Reshaping a nanobody against a bacterial DUF433 protein

Our target is a bacterial DUF433 domain-containing protein, and the sequence here may be just one domain of it. The site we are concerned with combines helices and loops, with hydrophobic side chains lying among charged ones, many of them acidic.

Here is the target: MENQLIVRDPEILSGIPIFKGTRVPVKNLVDYLEAGDSLEDFLDDFPTMQKEKVVKFLNLSIKYYLAHDYESAA

And here is the binder we start from, a nanobody: QVQLQESGGGLVQAGGSLRLSCAASGSFLAAYNMGWYRQAPGKEREQVAGIDYDGSTNYADSVKGRFTISRDNDTVYLQMNSLKPEDTAVYYCAAIPVFAKPTSSRALYWGQGTQVTVSS

In silico complex, binder last:
Amino acid sequence: MENQLIVRDPEILSGIPIFKGTRVPVKNLVDYLEAGDSLEDFLDDFPTMQKEKVVKFLNLSIKYYLAHDYESAA
Amino acid sequence: QVQLQESGGGLVQAGGSLRLSCAASGSFLAAYNMGWYRQAPGKEREQVAGIDYDGSTNYADSVKGRFTISRDNDTVYLQMNSLKPEDTAVYYCAAIPVFAKPTSSRALYWGQGTQVTVSS
Repeated sequence: MENQLIVRDPEILSGIPIFKGTRVPVKNLVDYLEAGDSLEDFLDDFPTMQKEKVVKFLNLSIKYYLAHDYESAA
Repeated sequence: QVQLQESGGGLVQAGGSLRLSCAASGSFLAAYNMGWYRQAPGKEREQVAGIDYDGSTNYADSVKGRFTISRDNDTVYLQMNSLKPEDTAVYYCAAIPVFAKPTSSRALYWGQGTQVTVSS
């Protein structure tokens, strides 16, 4: 189980959530997508990001939401 | 989502001062370098001042020594002294992702703008 896809480092932007192994804020991914930019646009602007890591983050986030949404309704 | 709102514009005599404020809403700005831009009628928008996440500042040659950019967590300021008629423009606040590669340092968010008019 990969428990450290997202980390906080107090020396990087005062500890906001970033993707482990990079200095890229998780918030920037969200902001790009909300602005209508593609994943490709995001990756072009942040070349230290690996596409696989972003896809894994989205997949895990969606799986978590779906599991809690279905189960909490029961 | 970050929303930017400028304030502090208005009419001022040449030689006067104004202080612009740019309030952020909806999100923290720690992930962004901030800048002030202006656009005069018939001209292209230009950056007049920038402030990076670490507090480093930069200025256009036309405003050096007269304008000062500063920031706190959710607000960016532009102190404008010794104003000239050529400073007349709509001033925009902008947010640029901090660690994007240098060749793609584009603003992701823009404010609506505030008019500054300097009369002679």

Numbering runs sequentially along each chain, not by an antibody scheme. The target's helices give the site Lys27, Asn28, Asp31, Tyr32, Glu34, Ala35, Asp44 and Asp45, and its loops add Leu13, Ile16, Pro17, Arg23, Pro25, Asp37, Phe46 and Pro47. Every structure and outcome you will meet is a computed view of the interface, and none is a laboratory measurement. A script picks the swaps, always applying them to the best design so far.

We begin with L108I in the binder's CDR3. The starting nanobody cannot be placed reliably on the target, so we cannot say what Leu108 touches. The design scores about level with the start and is not kept. Its placement remains just as uncertain.

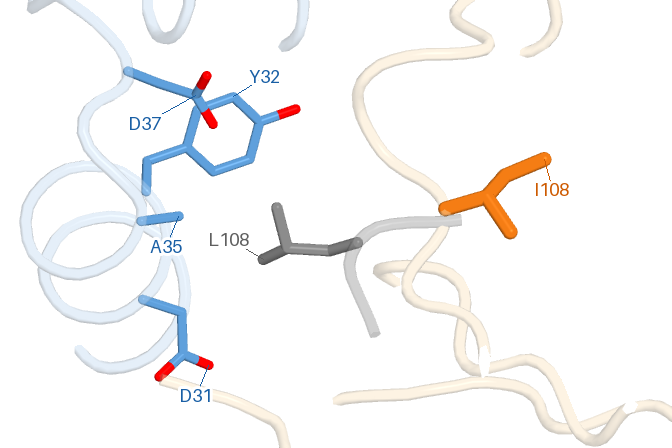
L108I is shown with the old side chain in gray, the new one in orange, and target Asp31, Tyr32, Ala35 and Asp37 in blue. Here and below, any dashes link polar atoms that lie close in one sampled model; the text counts only contacts that most of the models share.

Next come S27N and Y32H in the binder's CDR1, with Y53K in CDR2, again at positions whose contacts are unknown. The set is predicted to weaken binding and is dropped. No dependable pose emerges to tell us why.

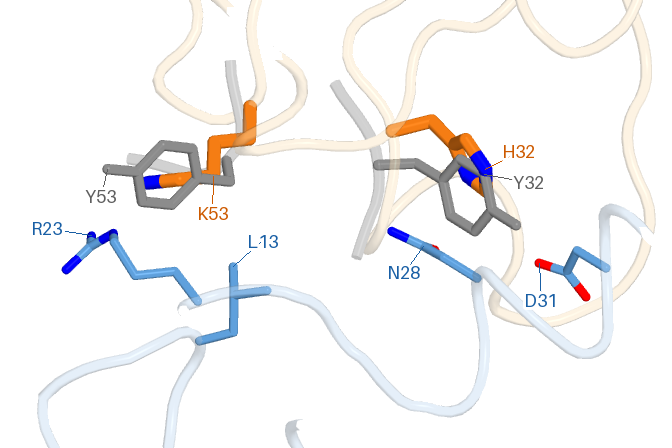
Binder swaps Y32H and Y53K appear with target Leu13, Arg23, Asn28 and Asp31.

P97F replaces a CDR3 proline, with no established partners, by a large aromatic residue. It scores below the start, so proline stays. The binder still has no settled position, and contacts cannot explain the result.

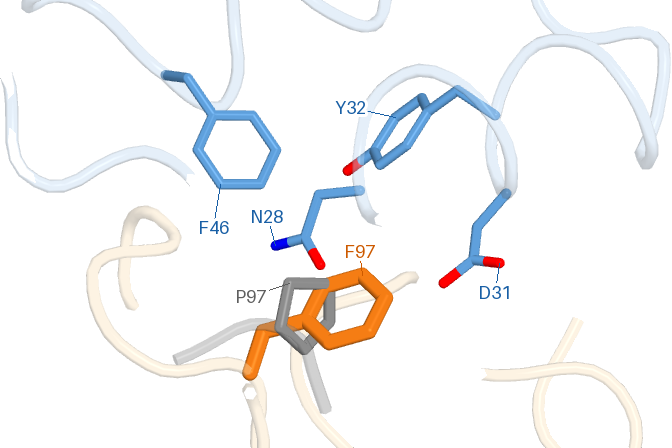
P97F is drawn with target Asn28, Asp31, Tyr32 and Phe46.

In CDR1, F28L trades a ring, whose contacts we likewise cannot assign, for a smaller branched chain. The swap is predicted to be tolerated, with no real gain. The pose remains unresolved, and we stay with the start.

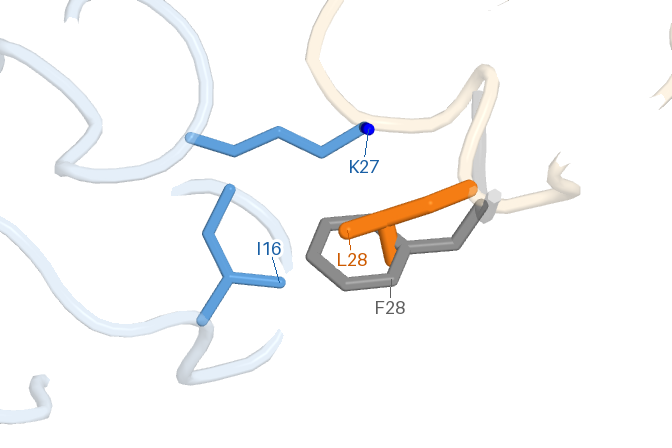
F28L is shown beside target Ile16 and Lys27.

Now take I96R, which puts a long, positive side chain at the base of CDR3, where the isoleucine has no known partner. The modelled interaction gets stronger, making this the best design so far. The nanobody now has a pose we can read, although Arg96 itself holds no consistent contact with the target. It may influence the loop's shape, or its charge may suit the acidic site from a distance.

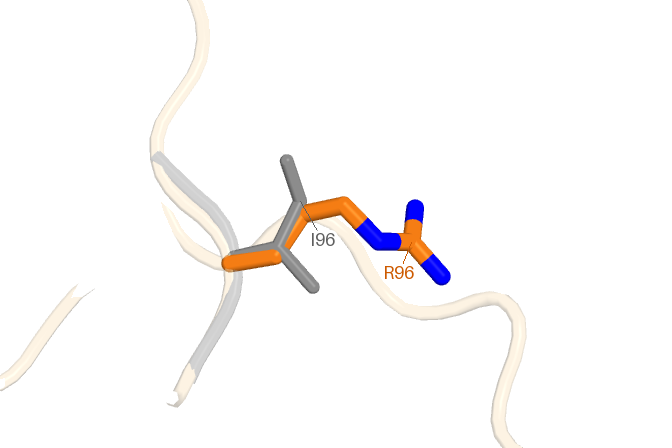
I96R is shown with no target residue near enough to draw.

On that background we try S27A, A100P and L108P. In CDR1, Ser27 grazes target Lys27. In CDR3, Ala100 rests against target Asp45 and Phe46, and Leu108 against target Asp31 and Tyr32. The combination is predicted to be very damaging and is discarded. The defined pose is gone. Two new prolines could distort CDR3 by restricting its backbone, but we cannot single out any swap.

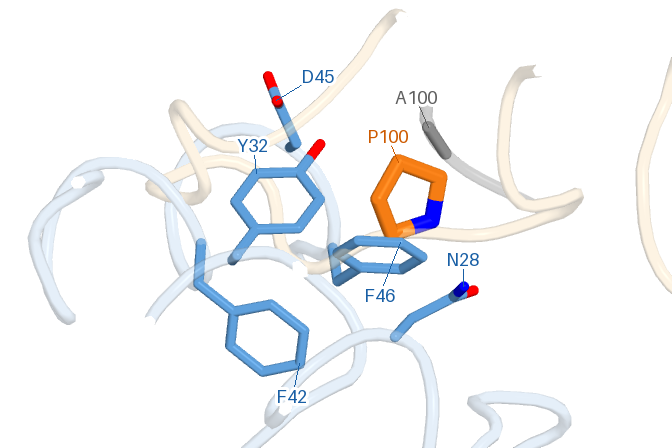
A100P is shown with the variant laid onto the earlier design's pose, among target Asn28, Tyr32, Phe42, Asp45 and Phe46.

F99M changes a CDR3 phenylalanine that lies against target Leu13 and Arg23. It is predicted to strengthen binding, and we carry it forward. Met99 keeps target Arg23 and exchanges Leu13 for Val24 and Thr48. Elsewhere, binder Gln1 gains packing and a backbone hydrogen bond with target Asp31, binder Pro97 moves from target Tyr32 to Asn28, and binder Leu108 leaves target Asp31 and Tyr32. The flexible methionine may let the whole binder settle differently.

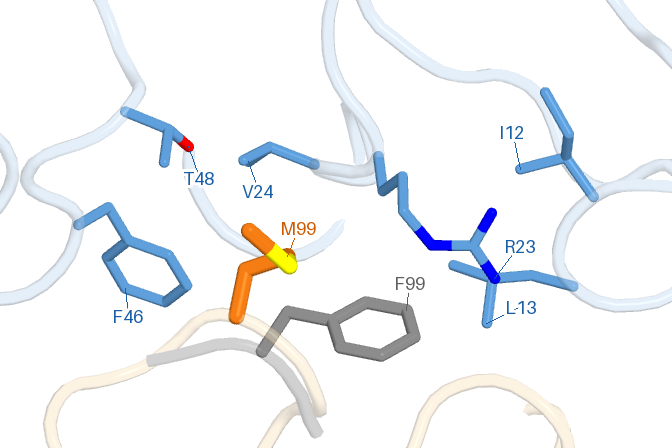
F99M is surrounded by target Ile12, Leu13, Arg23, Val24, Phe46 and Thr48.

The following design combines A30L in CDR1 with P97W and S104H in CDR3. Ala30 brushes target Leu13 and Ser14, Pro97 sits against target Asn28 and Phe46, and Ser104 touches and hydrogen-bonds to target Asp45. It scores far below the best design so far and is set aside. The binder can no longer be placed with confidence. All three side chains grow, so crowding is plausible, though we cannot tell where.

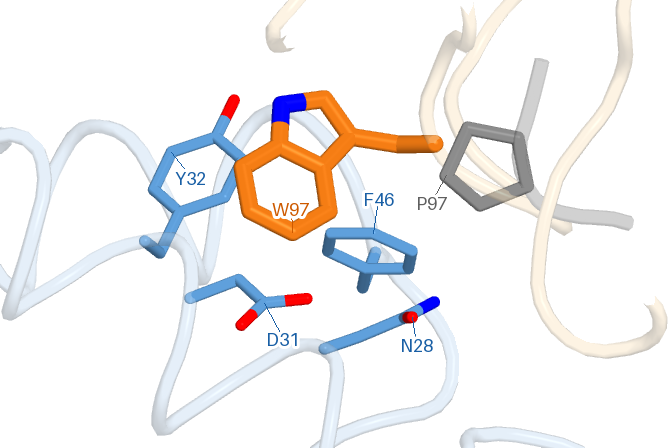
P97W appears with target Asn28, Asp31, Tyr32 and Phe46.

Consider G26Y and S27Y in CDR1, together with S104G. Gly26 makes a backbone hydrogen bond to target Lys27, which Ser27 only skims, while Ser104 bonds to target Asp45. The modelled interaction gets much weaker, and none of these is kept. No reliable pose survives. The bulky tyrosines, the loss of glycine's backbone freedom at 26 or the missing hydroxyl at 104 could each contribute.

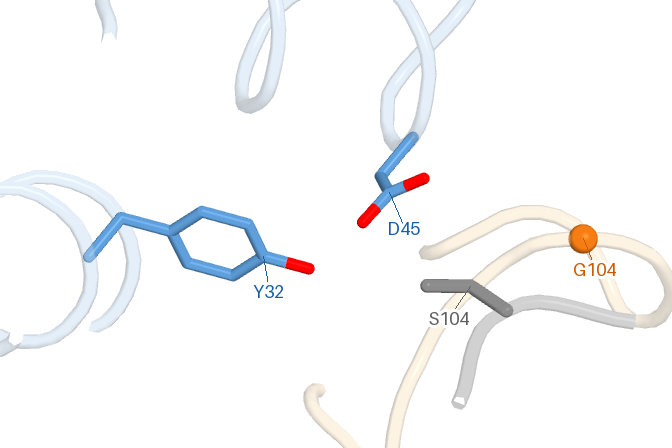
S104G is drawn beside target Tyr32 and Asp45.

F28W, A30G and A31V all fall within CDR1. Phe28 leans on target Ile16, Ala30 lightly meets target Leu13 and Ser14, and Ala31 just reaches target Leu13, Ile16 and Pro25. Together the swaps are expected to hurt badly, so we leave them behind. The placement again becomes uncertain. Perhaps this hydrophobic patch needs a particular shape from CDR1, which these swaps jointly disturb.

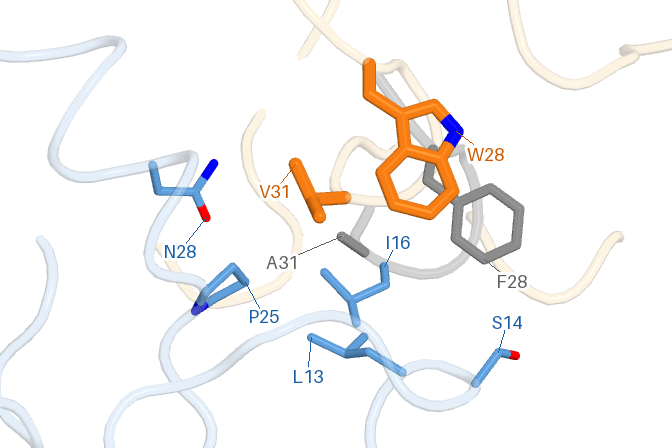
A31V and F28W are shown with target Leu13, Ser14, Ile16, Pro25 and Asn28.

Then we have M34L in CDR1 with M99F and S105K in CDR3. Met34 and Ser105 have no lasting target contacts, while Met99 lies against target Arg23, Val24 and Thr48. This design scores above the best so far and takes its place. The pose shifts, and the restored Phe99 returns to target Leu13 and Arg23. Binder Phe28 gains target Pro17 and Lys27, and binder Ala30 settles onto target Leu13, while binder Gln1 and Pro97 let go of target Asp31 and Asn28, respectively.

Neither Leu34 nor Lys105 steadily touches the target, so they may act through internal packing or overall charge. Since methionine alone scored above phenylalanine earlier, we should not read this as a preference for phenylalanine at 99. The gain belongs to the set.

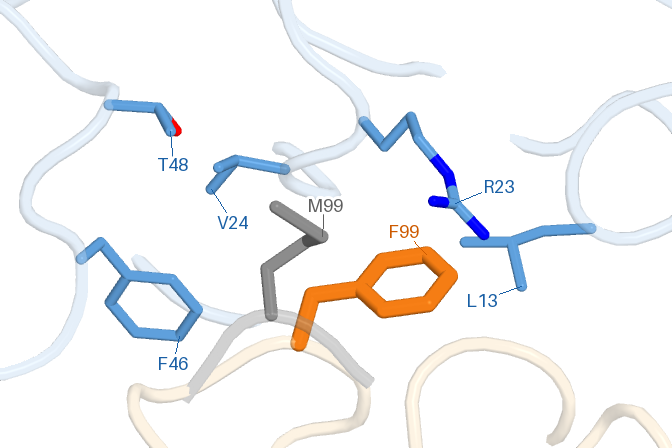
M99F appears among target Leu13, Arg23, Val24, Phe46 and Thr48.

A100V enlarges a CDR3 alanine that, in the current pose, touches only target Phe46. The swap is predicted to be advantageous and joins the best design so far. Val100 contacts both Asp45 and Phe46 on the target. Its extra methyl groups probably fill a little space beside the aromatic ring, without the backbone restriction of the proline tried earlier.

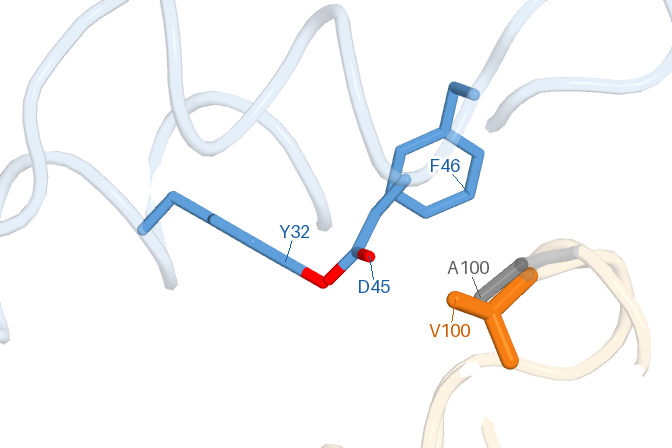
A100V is shown with target Tyr32, Asp45 and Phe46.

Over in CDR2, S56R replaces a serine that has no regular partner on the target. The modelled interaction is essentially unchanged, and serine stays. Arginine finds no partner either, which suggests that adding positive charge just anywhere is not enough.

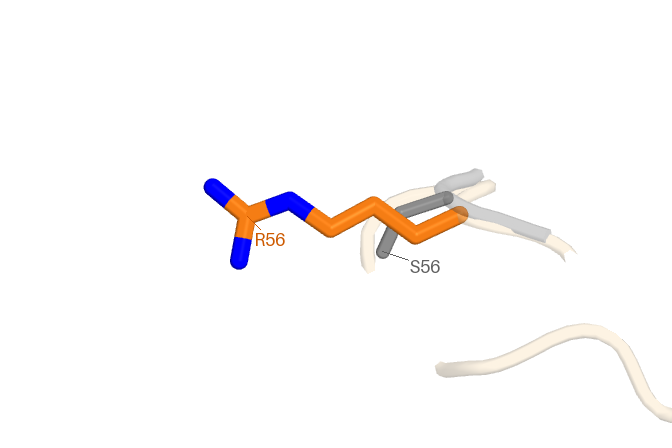
S56R is drawn with no target residue in range.

We now revisit L108I, with Leu108 once more lying against target Asp31 and Tyr32. This time it is predicted to weaken binding greatly, and it is rejected. Ile108 makes no stable target contact. Binder Ala30 loses target Leu13 and Ile16, and the binder's Tyr32 switches a hydrogen bond from target Lys27 to Asn28. Backbone hydrogen bonds also appear from binder Gln1 to target Glu34 and from binder Gly26 to target Lys27.

Isoleucine branches closer to the backbone than leucine and may fit this helix face poorly. That seems to depend on the pose: the same swap was neutral before a clear pose existed, and F99M scored well despite losing the Leu108 contacts.

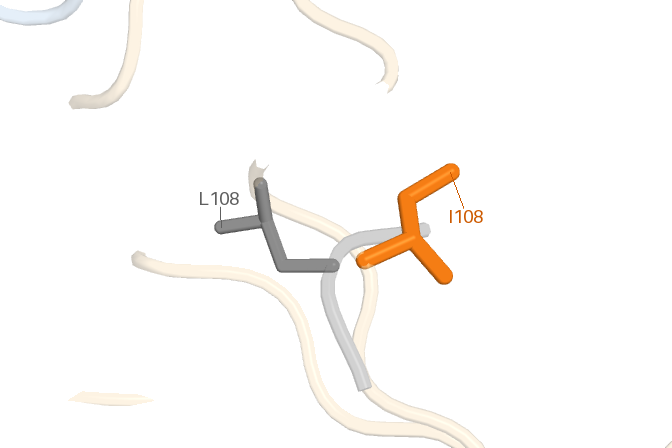
L108I is shown with the old binder laid onto the new pose and no target residue close enough to draw.

Another design combines L108I with F28Y and T103S. Leu108 has those same partners, Phe28 covers target Ile16, Pro17 and Lys27, and Thr103 in CDR3 has no persistent contact. It scores below the best design so far and is not adopted. Tyr28 retains the ring's contacts, while neither Ser103 nor Ile108 engages the target. Binder Pro97 gains target Asn28, and binder Arg106 forms a salt bridge with target Asp45. Given the previous design, L108I is the likely liability, perhaps softened by these new contacts.

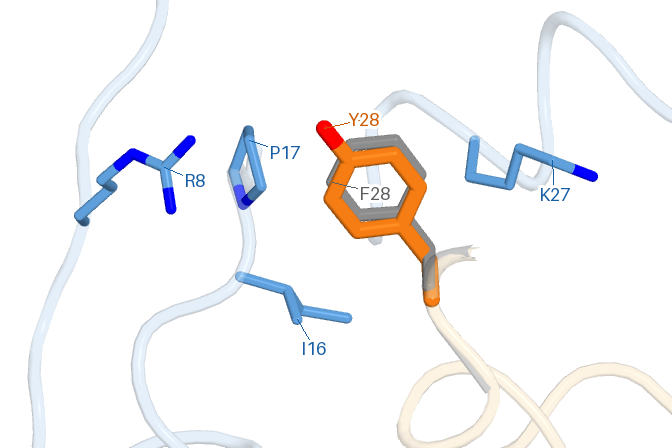
F28Y appears with target Arg8, Ile16, Pro17 and Lys27.

P97Q puts a flexible, polar side chain where the CDR3 proline nestles against target Tyr32 and Phe46. The modelled interaction gets far weaker, so we retain proline. With glutamine there is no trustworthy pose. Proline probably both shapes the loop and offers a compact nonpolar surface to those rings, which would also fit the poor showing of the designs with phenylalanine or tryptophan here.

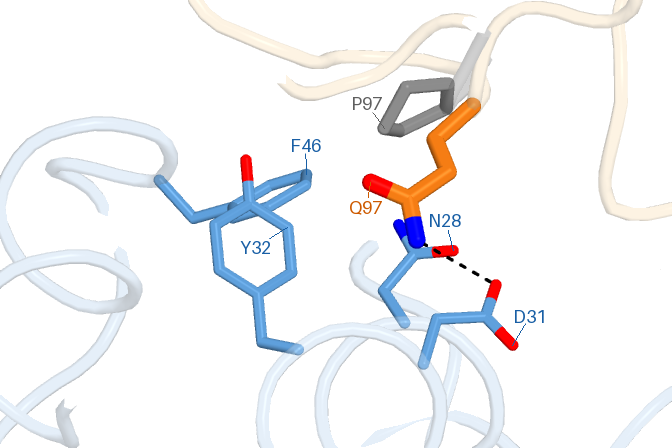
P97Q is drawn among target Asn28, Asp31, Tyr32 and Phe46.

Y109K changes a CDR3 tyrosine that hydrogen-bonds to target Lys27 and Asp31 and also rests on that aspartate. It is predicted to be severely damaging and is dropped. Lys109 holds no steady contact. Binder Gln1 gains backbone hydrogen bonds to target Asp31 and Glu34, and binder Ser27 bonds to target Asp31, but binder Phe28 loses target Ile16 and Pro17, and binder Ala30 loses target Leu13. A tyrosine hydroxyl can both donate and accept hydrogen bonds, which likely suits this oppositely charged pair. Lysine only donates, and target Lys27 may repel it.

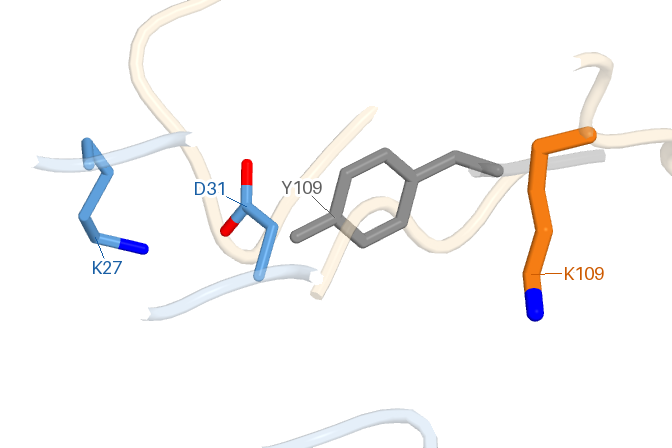
Y109K is shown beside target Lys27 and Asp31.

T103S, now on its own, removes a methyl group from a CDR3 residue with no sustained target contact. It is predicted to be tolerated, leaving the best design so far unchanged. Serine does not engage the target either, so the methyl seems to matter little.

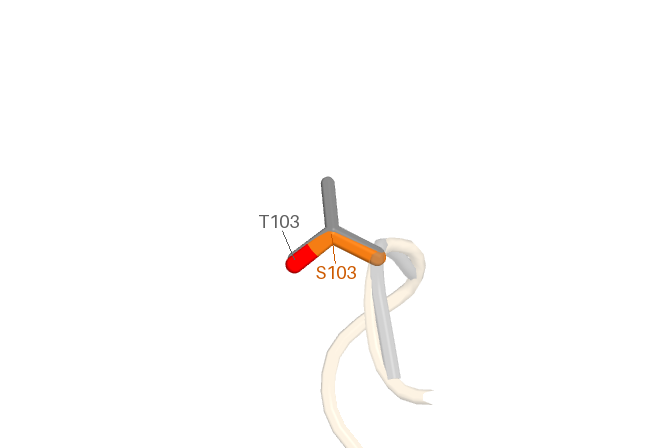
T103S appears with no target residue close enough to include.

The best design overall is therefore the one made by A100V. It carries M34L, I96R, A100V and S105K, with position 99 back at phenylalanine. It scores far above the start, and its interface is predicted with confidence.

Here is its sequence: QVQLQESGGGLVQAGGSLRLSCAASGSFLAAYNLGWYRQAPGKEREQVAGIDYDGSTNYADSVKGRFTISRDNDTVYLQMNSLKPEDTAVYYCAARPVFVKPTSKRALYWGQGTQVTVSS

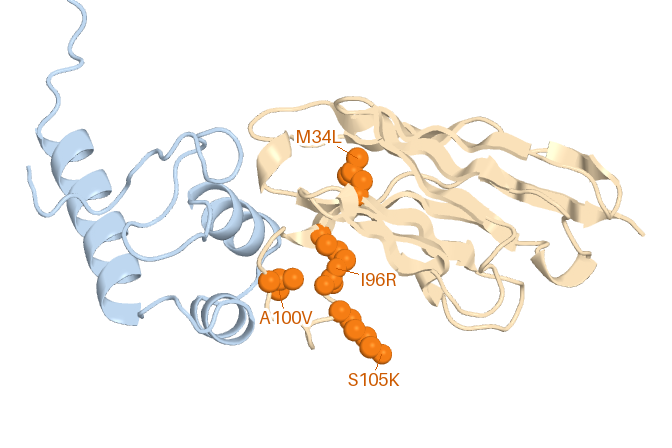
The whole final complex is shown with the target in pale blue, the binder in pale orange, and side chains that differ from the start as orange spheres.

So what does this target want from a binder? The predictions favor nonpolar cover for the target's Leu13, Ile16, Pro17 and Pro25. The binder supplies it with a ring at 28, small alanines at 30 and 31, and Tyr53, Val98 and Phe99, though methionine also served at 99. Around target Phe46, they favor a compact proline at binder position 97 and valine over alanine at 100. Against target Asp31 and Tyr32, this pose prefers leucine to isoleucine at 108.

For the charged residues, the favored design uses binder Tyr32 and Tyr109 to hydrogen-bond with target Lys27 and Asp31. Binder Lys101 bonds to the backbone of target Asp44 and Asp45, binder Ser104 bonds to target Asp45, and binder Arg106 forms a salt bridge with target Asp37, although of these polar positions only 109 was tested alone. Away from direct contact, the predictions favor arginine at 96, with Leu34 and Lys105 supported only as part of a set.

They disfavor replacing the binder's Pro97, changing the branching at 108 and substituting lysine for Tyr109. Less specifically, they argue against combinations that load the contact loops with bulky residues or new prolines. The one direct contact residue that ends up changed, position 100, grows only modestly, beside a surface it already touches.